The target is a histidine kinase from Burkholderia pseudomallei, possibly just one domain of it.

Target sequence: MQSLIERDPARASTMLDSLNRYLRASLGRTRKAASTLGEELELIEALLQIASIRLGERLRYAIDVPAPLRELAFSPLLLQPLVENALLHGIEPSLDGGEIRVCGRRNGKLLELSVIDTGVGLGNGETRLHGGVGLANVVARLKSLYGARGRLSVGATAGATRGVTAALQIPID

The starting design, a 64-residue minibinder: QDDPLFDLEDFRALLAFMRNPGSERSYEDFRDFLRRRASNPALSPRRREFLRRILRALEEAFNQ

Modelled complex:
């Protein structure tokens, strides 16, 4: 009896802390016209932590974005929908769960960001390629911000039997 | 017996709020969702109390 209650209070406290941090950070950013990639990654990590507490061992995650890139100006709501899609359409439907990795690199004058999941892939007619309303909004936002220079790509992860890679290419200059 | 404190429906509602957190309508939708869930007698008392704490945190964050 006591052990079940003790496990639940610790997880509940951790989740409340993560939710509180996420809510404060998210609302604080809506008062600013601009943010950095680092600030977006802090929100992404809080979101992934909430999901990890909810899913337990079914979700592992890593954020692999070099520190210098985190100082770059970055518009909100470009990266977050990719993580949401990996969670909702990749990991949640996977019985064994999987991993979500957020990667970043500079390729000349382009910032390349990717969200890679090892969850369910594109099996049902590539439903994830269209991504519902969330990815459509990312495409529209990229066009508004960068015209033809901003790109979103979504596809099966190269060299993998499962999972999806969603990638953003954004001009830095 | 699995009684998650924050299930997929709760998580989807959080994500919907996250897509437009500065919107008063988005805030009201999430707040009302949490109120309904925290008052639902089909949910366990522990889960209802957890949702009430989230609701309080949301209201404090939105009002400063």
């Amino acid at each position: 009896m006591q052990s079940l209650i003790e496990r639940d209070p610790a997880r509940a406290s951790t989740m409340l802390d993560s939710l509180n941090r996420y809510l404060r950070a998210s609302l604080g950013r809506t008062r600013k016209a601009a943010s950095t990639l680092g600030e977006e990654l802090e929100l992404i990590e809080a979101l992934l932590q909430i999901a990890s507490i909810r899913l337990g061992e079914r979700l592992r995650y890593a954020i692999d974005v070099p520190a210098p890139l985190r100082e770059l100006a970055f518009s909100p709501l470009l990266l977050q929908p990719l993580v949401e899609n990996a969670l909702l359409h990749g990991i949640e439907p996977s019985l064994d769960g999987g991993e979500i990795r957020v990667c970043g690199r500079r390729n000349g004058k382009l910032l390349e960001l990717s969200v890679i999941d090892t969850g369910v892939g594109l099996g049902n007619g590539e439903t994830r390629l269209h991504g519902g309303v969330g990815l459509a909004n990312v495409v529209a936002r990229l066009k508004s911000l960068y015209g033809a220079r901003g790109r979103l790509s979504v596809g099966a992860t190269a060299g993998a039997t499962r999972g999806v890679t969603a990638a953003l290419q954004i001009p830095i200059d | 017996q699995d009684d998650p404190l924050f299930d997929l429906e709760d998580f989807r509602a959080l994500l919907a709020f996250m897509r437009n957190p500065g919107s008063e309508r988005s805030y009201e939708d999430f707040r009302d969702f949490l109120r309904r869930r925290a008052s639902n007698p089909a949910l366990s008392p522990r889960r209802r109390e957890f949702l009430r704490r989230i609701l309080r945190a949301l209201e404090e964050a939105f009002n400063q």

The site is largely helical and hydrophobic, including target L16, L19, L23, L27, L47, I50 and L88, with charged residues such as R54 and E84 alongside. All structures and binding effects here are model predictions, and experiments might show otherwise.

## Candidate 1: F62→Y

Problem: Would adopting F62→Y improve the starting design?

Solution: No, it is predicted to be a lateral change. Either ring, on binder helix 3, rests against target L27, and the added hydroxyl brings no evident benefit.

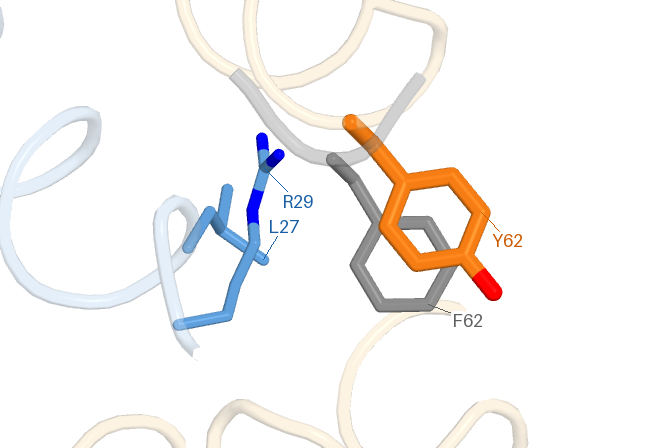
F62→Y near target L27 and R29, with the old side chain gray, the new one orange and target residues blue. In every panel, a dashed line is a polar contact in that particular model; the text goes by what most predictions agree on, which may be fewer bonds.

## Candidate 2: F11→K

Problem: Identify the impact of F11→K on binding strength.

Solution: Predicted strength falls sharply. F11, on binder helix 1, nestles among target L47, I50, A51, R54, L87 and L88; with lysine, no reliable binding arrangement emerges. Burying a charge in this mostly greasy pocket is probably too costly.

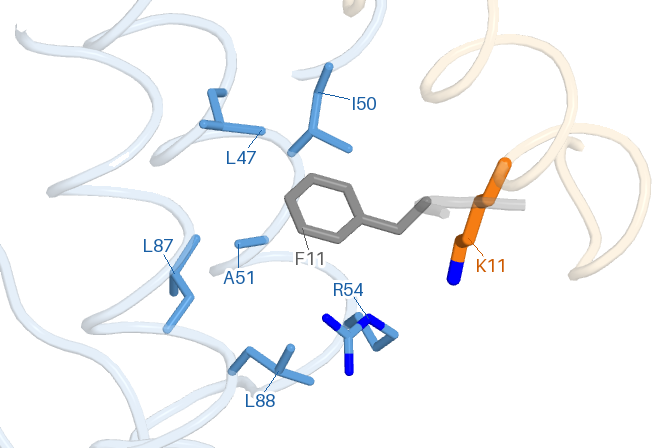
F11→K with target L47, I50, A51, R54, L87 and L88.

## Candidate 3: A57→L/F62→Y

Problem: How does A57→L/F62→Y affect recognition of the target?

Solution: Predicted recognition improves, and this becomes the best design so far. On helix 3, A57 only grazes target L23, whereas leucine reaches target L16 and N20. Y62 keeps the contact with target L27. Since F62→Y alone is neutral, the leucine's extra packing likely supplies the gain.

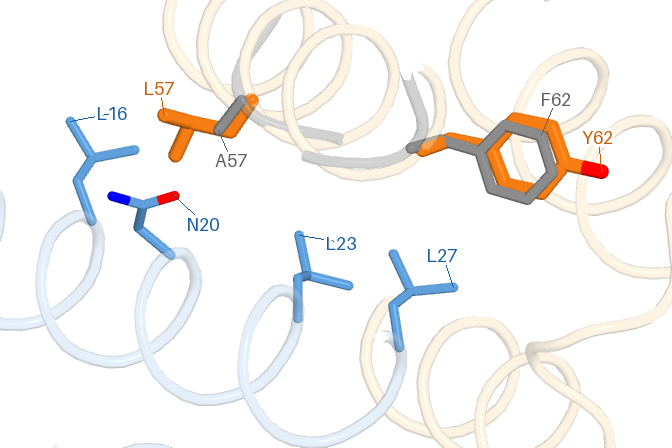
A57→L/F62→Y with target L16, N20, L23 and L27.

## Candidate 4: D3→E

Problem: Does the D3→E variant bind more tightly than the best design so far?

Solution: No, about as tightly in the model. Both acids, in the binder's opening loop, merely brush target E6, so the replacement is dropped.

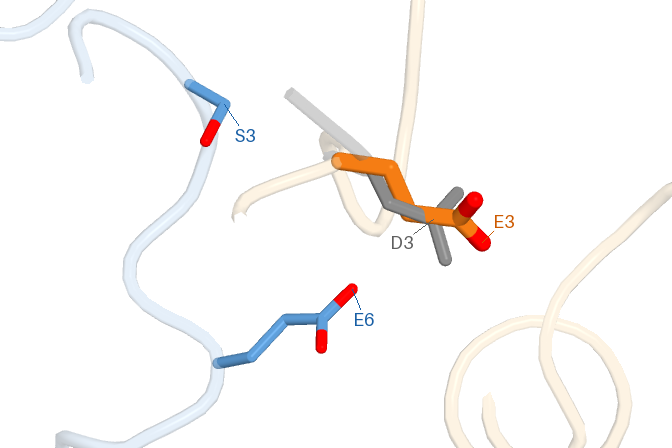
D3→E near target S3 and E6.

## Candidate 5: I54→V

Problem: Would switching to I54→V improve the binder?

Solution: Yes, an improvement is predicted, and valine is carried forward. Both side chains meet target L19 from helix 3. Binder A61 gains contact with target L23, while binder F6 loses target M15. The smaller residue may let the helix settle better, though the contacts leave the cause uncertain.

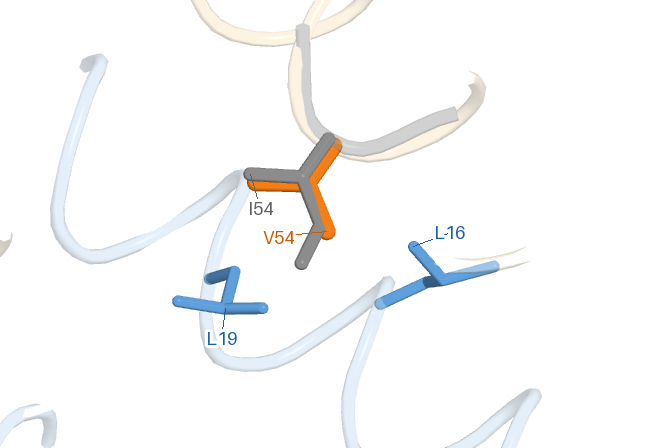
I54→V with target L16 and L19.

## Candidate 6: L8→Y/F50→Y

Problem: Identify the effect of L8→Y/F50→Y on binding strength.

Solution: Computed strength drops steeply. On helix 1, position 8 trades target R54 for L88 while keeping E92. On helix 3, F50 covers target A12, M15, L16 and L19; tyrosine hydrogen-bonds to the A12 backbone but loses M15 and L19. Poorer hydrophobic packing may be responsible, but neither replacement is tried alone.

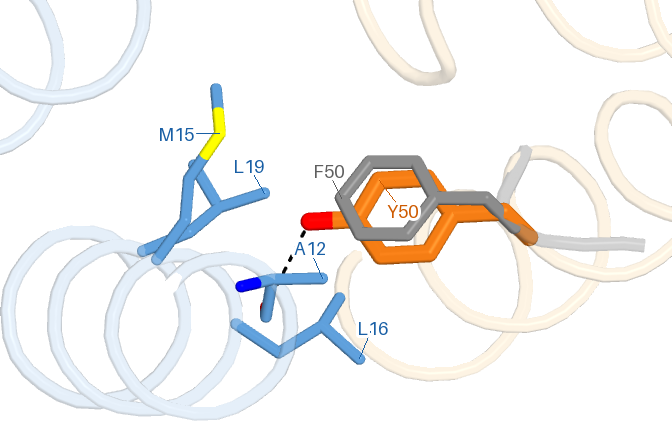
F50→Y with target A12, M15, L16 and L19.

## Candidate 7: D2→N

Problem: What does D2→N do to recognition?

Solution: Predicted recognition looks essentially the same, so D2 stays. Neither residue at this loop position holds a lasting contact with the target.

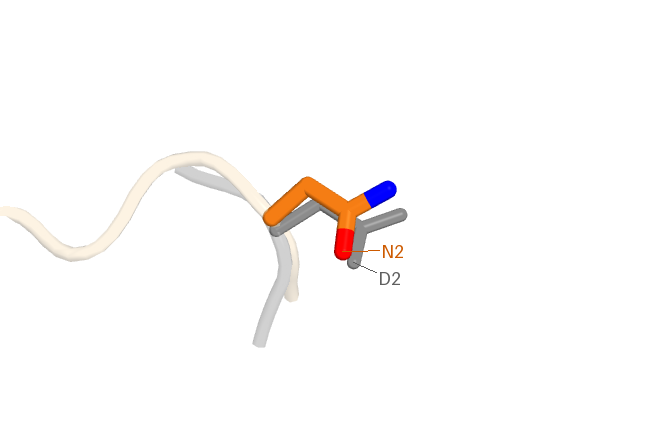
D2→N, with no target residue close enough to draw.

## Candidate 8: E60→D

Problem: Does E60→D tighten binding?

Solution: No, modelled binding is about equally tight, and E60 remains. Either acid on helix 3 only skims target R24. Several contacts shift elsewhere, with no net benefit.

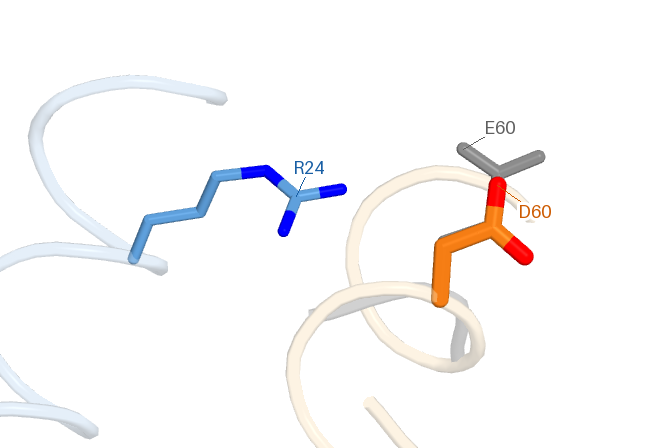
E60→D near target R24.

## Candidate 9: L14→V

Problem: Would L14→V improve on the best design so far?

Solution: No, a large setback is predicted. Both residues contact target Y22 from helix 1, but binder R12 loses target L88 and binder A61 loses target L23. Valine is shorter and less suited to helices, which may unsettle the packing.

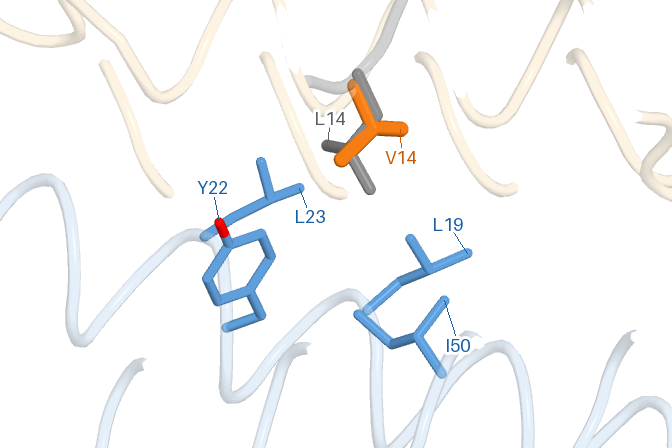
L14→V with target L19, Y22, L23 and I50.

## Candidate 10: P45→E

Problem: Identify the impact of P45→E on binding strength.

Solution: Predicted strength is essentially unaffected, and proline stays. Neither side chain at this helix 3 position steadily engages the target.

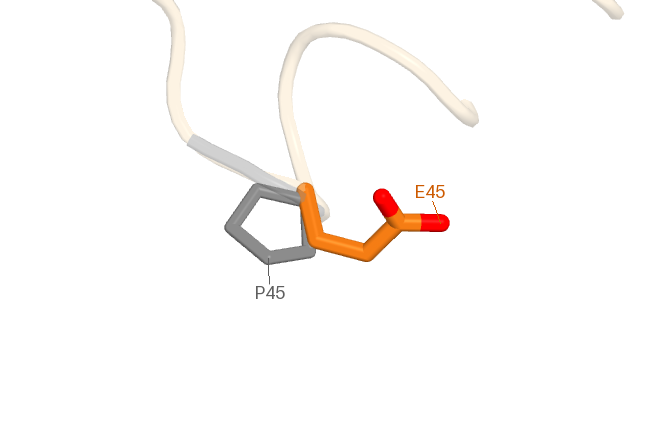
P45→E, with no target residue close enough to draw.

## Candidate 11: R12→K

Problem: How well does the R12→K variant recognise the target?

Solution: About as well as before, by prediction, so arginine is retained. Both long, positive side chains lean on target L88 from helix 1, presumably through their hydrocarbon stems.

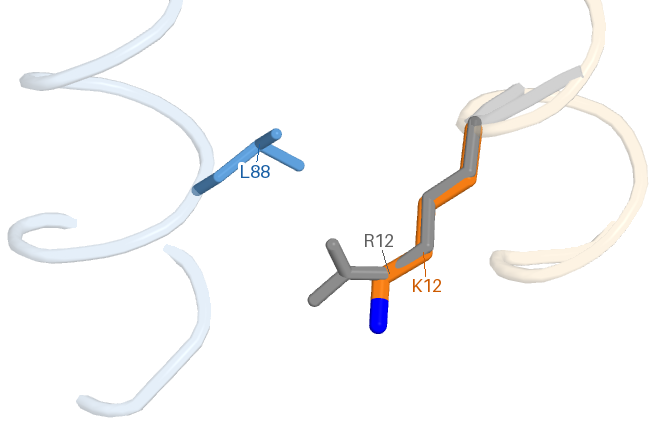
R12→K with target L88.

## Candidate 12: M18→G

Problem: Does the M18→G variant bind more tightly?

Solution: Yes, it is predicted to, and it becomes the best design so far. M18, on helix 1, presses against target Y22 and S26; glycine only grazes these and target R29, L77 and Q80. Meanwhile binder F6 gains target M15 and I50, and binder P21 gains target S26, though binder A61 loses target L23. Removing bulk may let the binder sit more snugly.

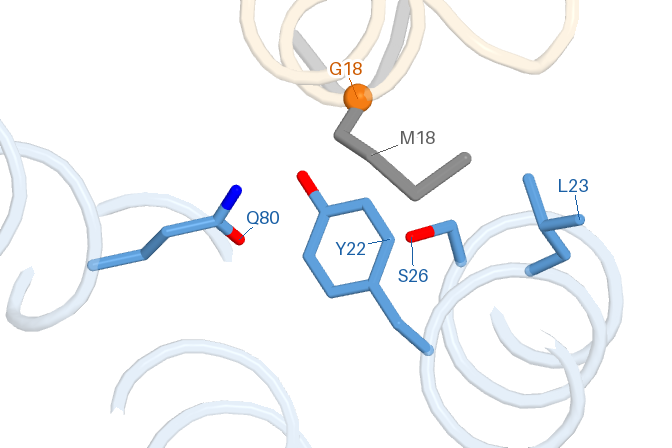
M18→G with target Y22, L23, S26 and Q80.

## Candidate 13: Y62→H

Problem: Would Y62→H make a better binder?

Solution: No, the predicted change is lateral, and tyrosine stays. Y62 lies against target L27 and makes a backbone hydrogen bond with target R31. Histidine hardly touches either, suggesting these contacts contribute little.

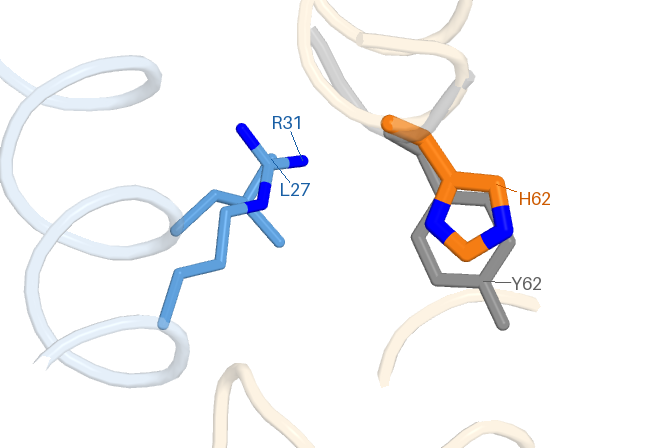
Y62→H with target L27 and R31.

## Candidate 14: F17→K

Problem: Identify the effect of F17→K on binding strength.

Solution: Modelled strength decreases greatly. F17, on helix 1, covers target L23 and L27, while lysine finds no stable partner. The binder shifts position and loses other contacts, including its P21 against target T30. The leucine patch apparently needs a hydrophobic partner.

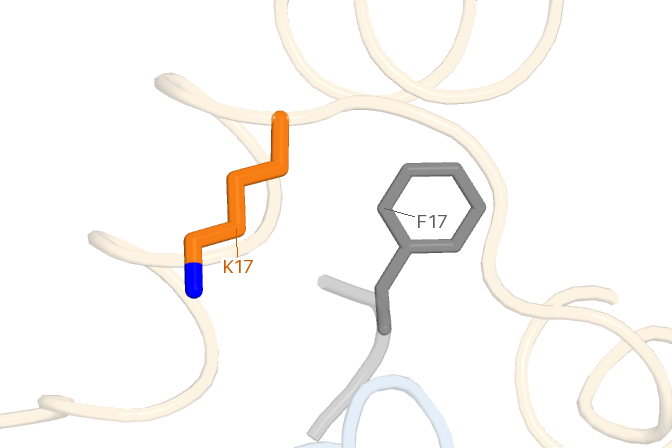
F17→K, with the old binder laid onto the new pose and no target residue close enough to draw.

## Candidate 15: G18→F

Problem: How does G18→F affect recognition?

Solution: Predicted recognition suffers badly. Where glycine scarcely meets the target, the ring contacts target Y22, L43 and Q80. Glycine outperforms both methionine and phenylalanine here, so bulk probably crowds this spot despite the added packing.

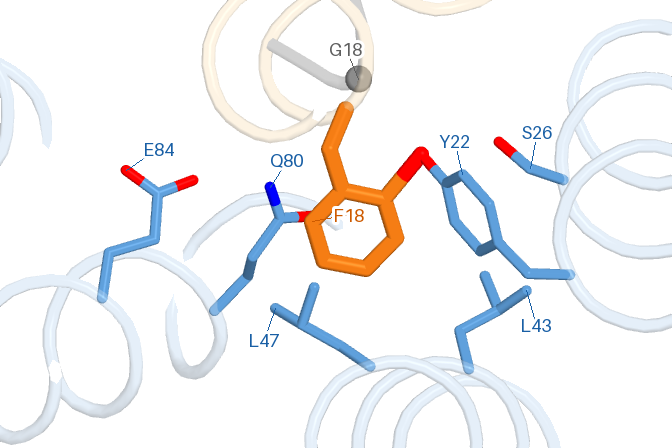
G18→F with target Y22, S26, L43, L47, Q80 and E84.

## Candidate 16: E60→D

Problem: With G18 now in place, does E60→D tighten binding?

Solution: No, computed binding is about the same, and E60 is kept. Both acids again make only glancing contact with target R24.

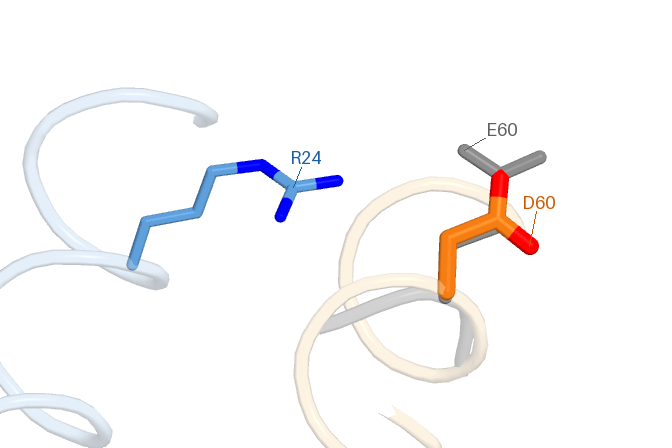
E60→D beside target R24.

## Candidate 17: P21→M

Problem: Would P21→M improve on the best design so far?

Solution: No, it is a lateral change in the model. In the loop after helix 1, proline contacts target S26 and T30, while methionine reaches target R29, P76 and L77. One set of contacts seems to offset the other, and proline stays.

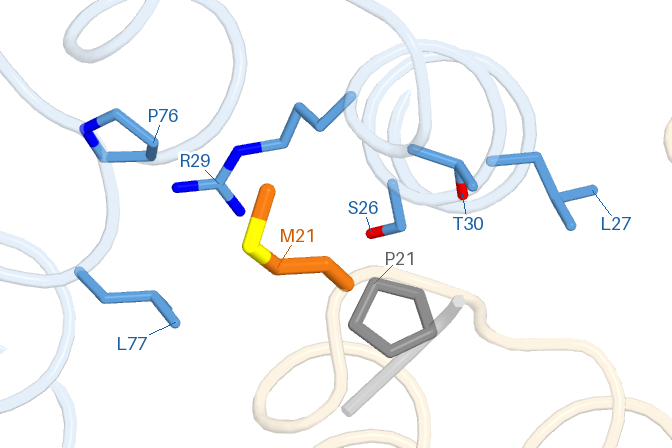
P21→M with target S26, L27, R29, T30, P76 and L77.

## What the target wants

The best design overall carries M18→G/I54→V/A57→L/F62→Y and is predicted to bind far better than the start.

Final sequence: QDDPLFDLEDFRALLAFGRNPGSERSYEDFRDFLRRRASNPALSPRRREFLRRVLRLLEEAYNQ

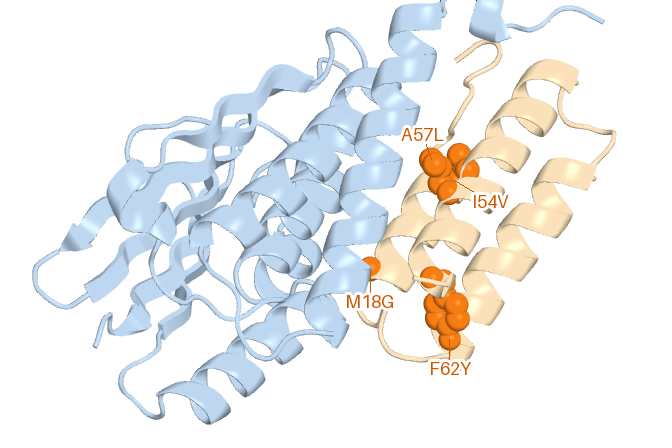
The final complex, with the target pale blue, the binder pale orange and side chains differing from the start as orange spheres.

The predictions favor a hydrophobic face built from binder helices 1 and 3. Helix 1 supplies F11 for the pocket around target L47, I50 and L88, L14 against target L19 and Y22, and F17 over target L23 and L27. Helix 3 supplies V54 at target L19 and L57 at target L16 and N20. Binder F50 on the patch around target M15, and the salt bridge from binder R19 to target E84, also feature, though neither is probed alone.

Fit appears to matter more than bulk: the model prefers glycine at binder position 18 and valine over isoleucine at 54. Binder positions 2, 3, 12, 21, 45, 60 and 62 tolerate the replacements tried. The predictions argue against lysine at 11 or 17, valine at 14, a large side chain at 18, and tyrosines at 8 and 50 together.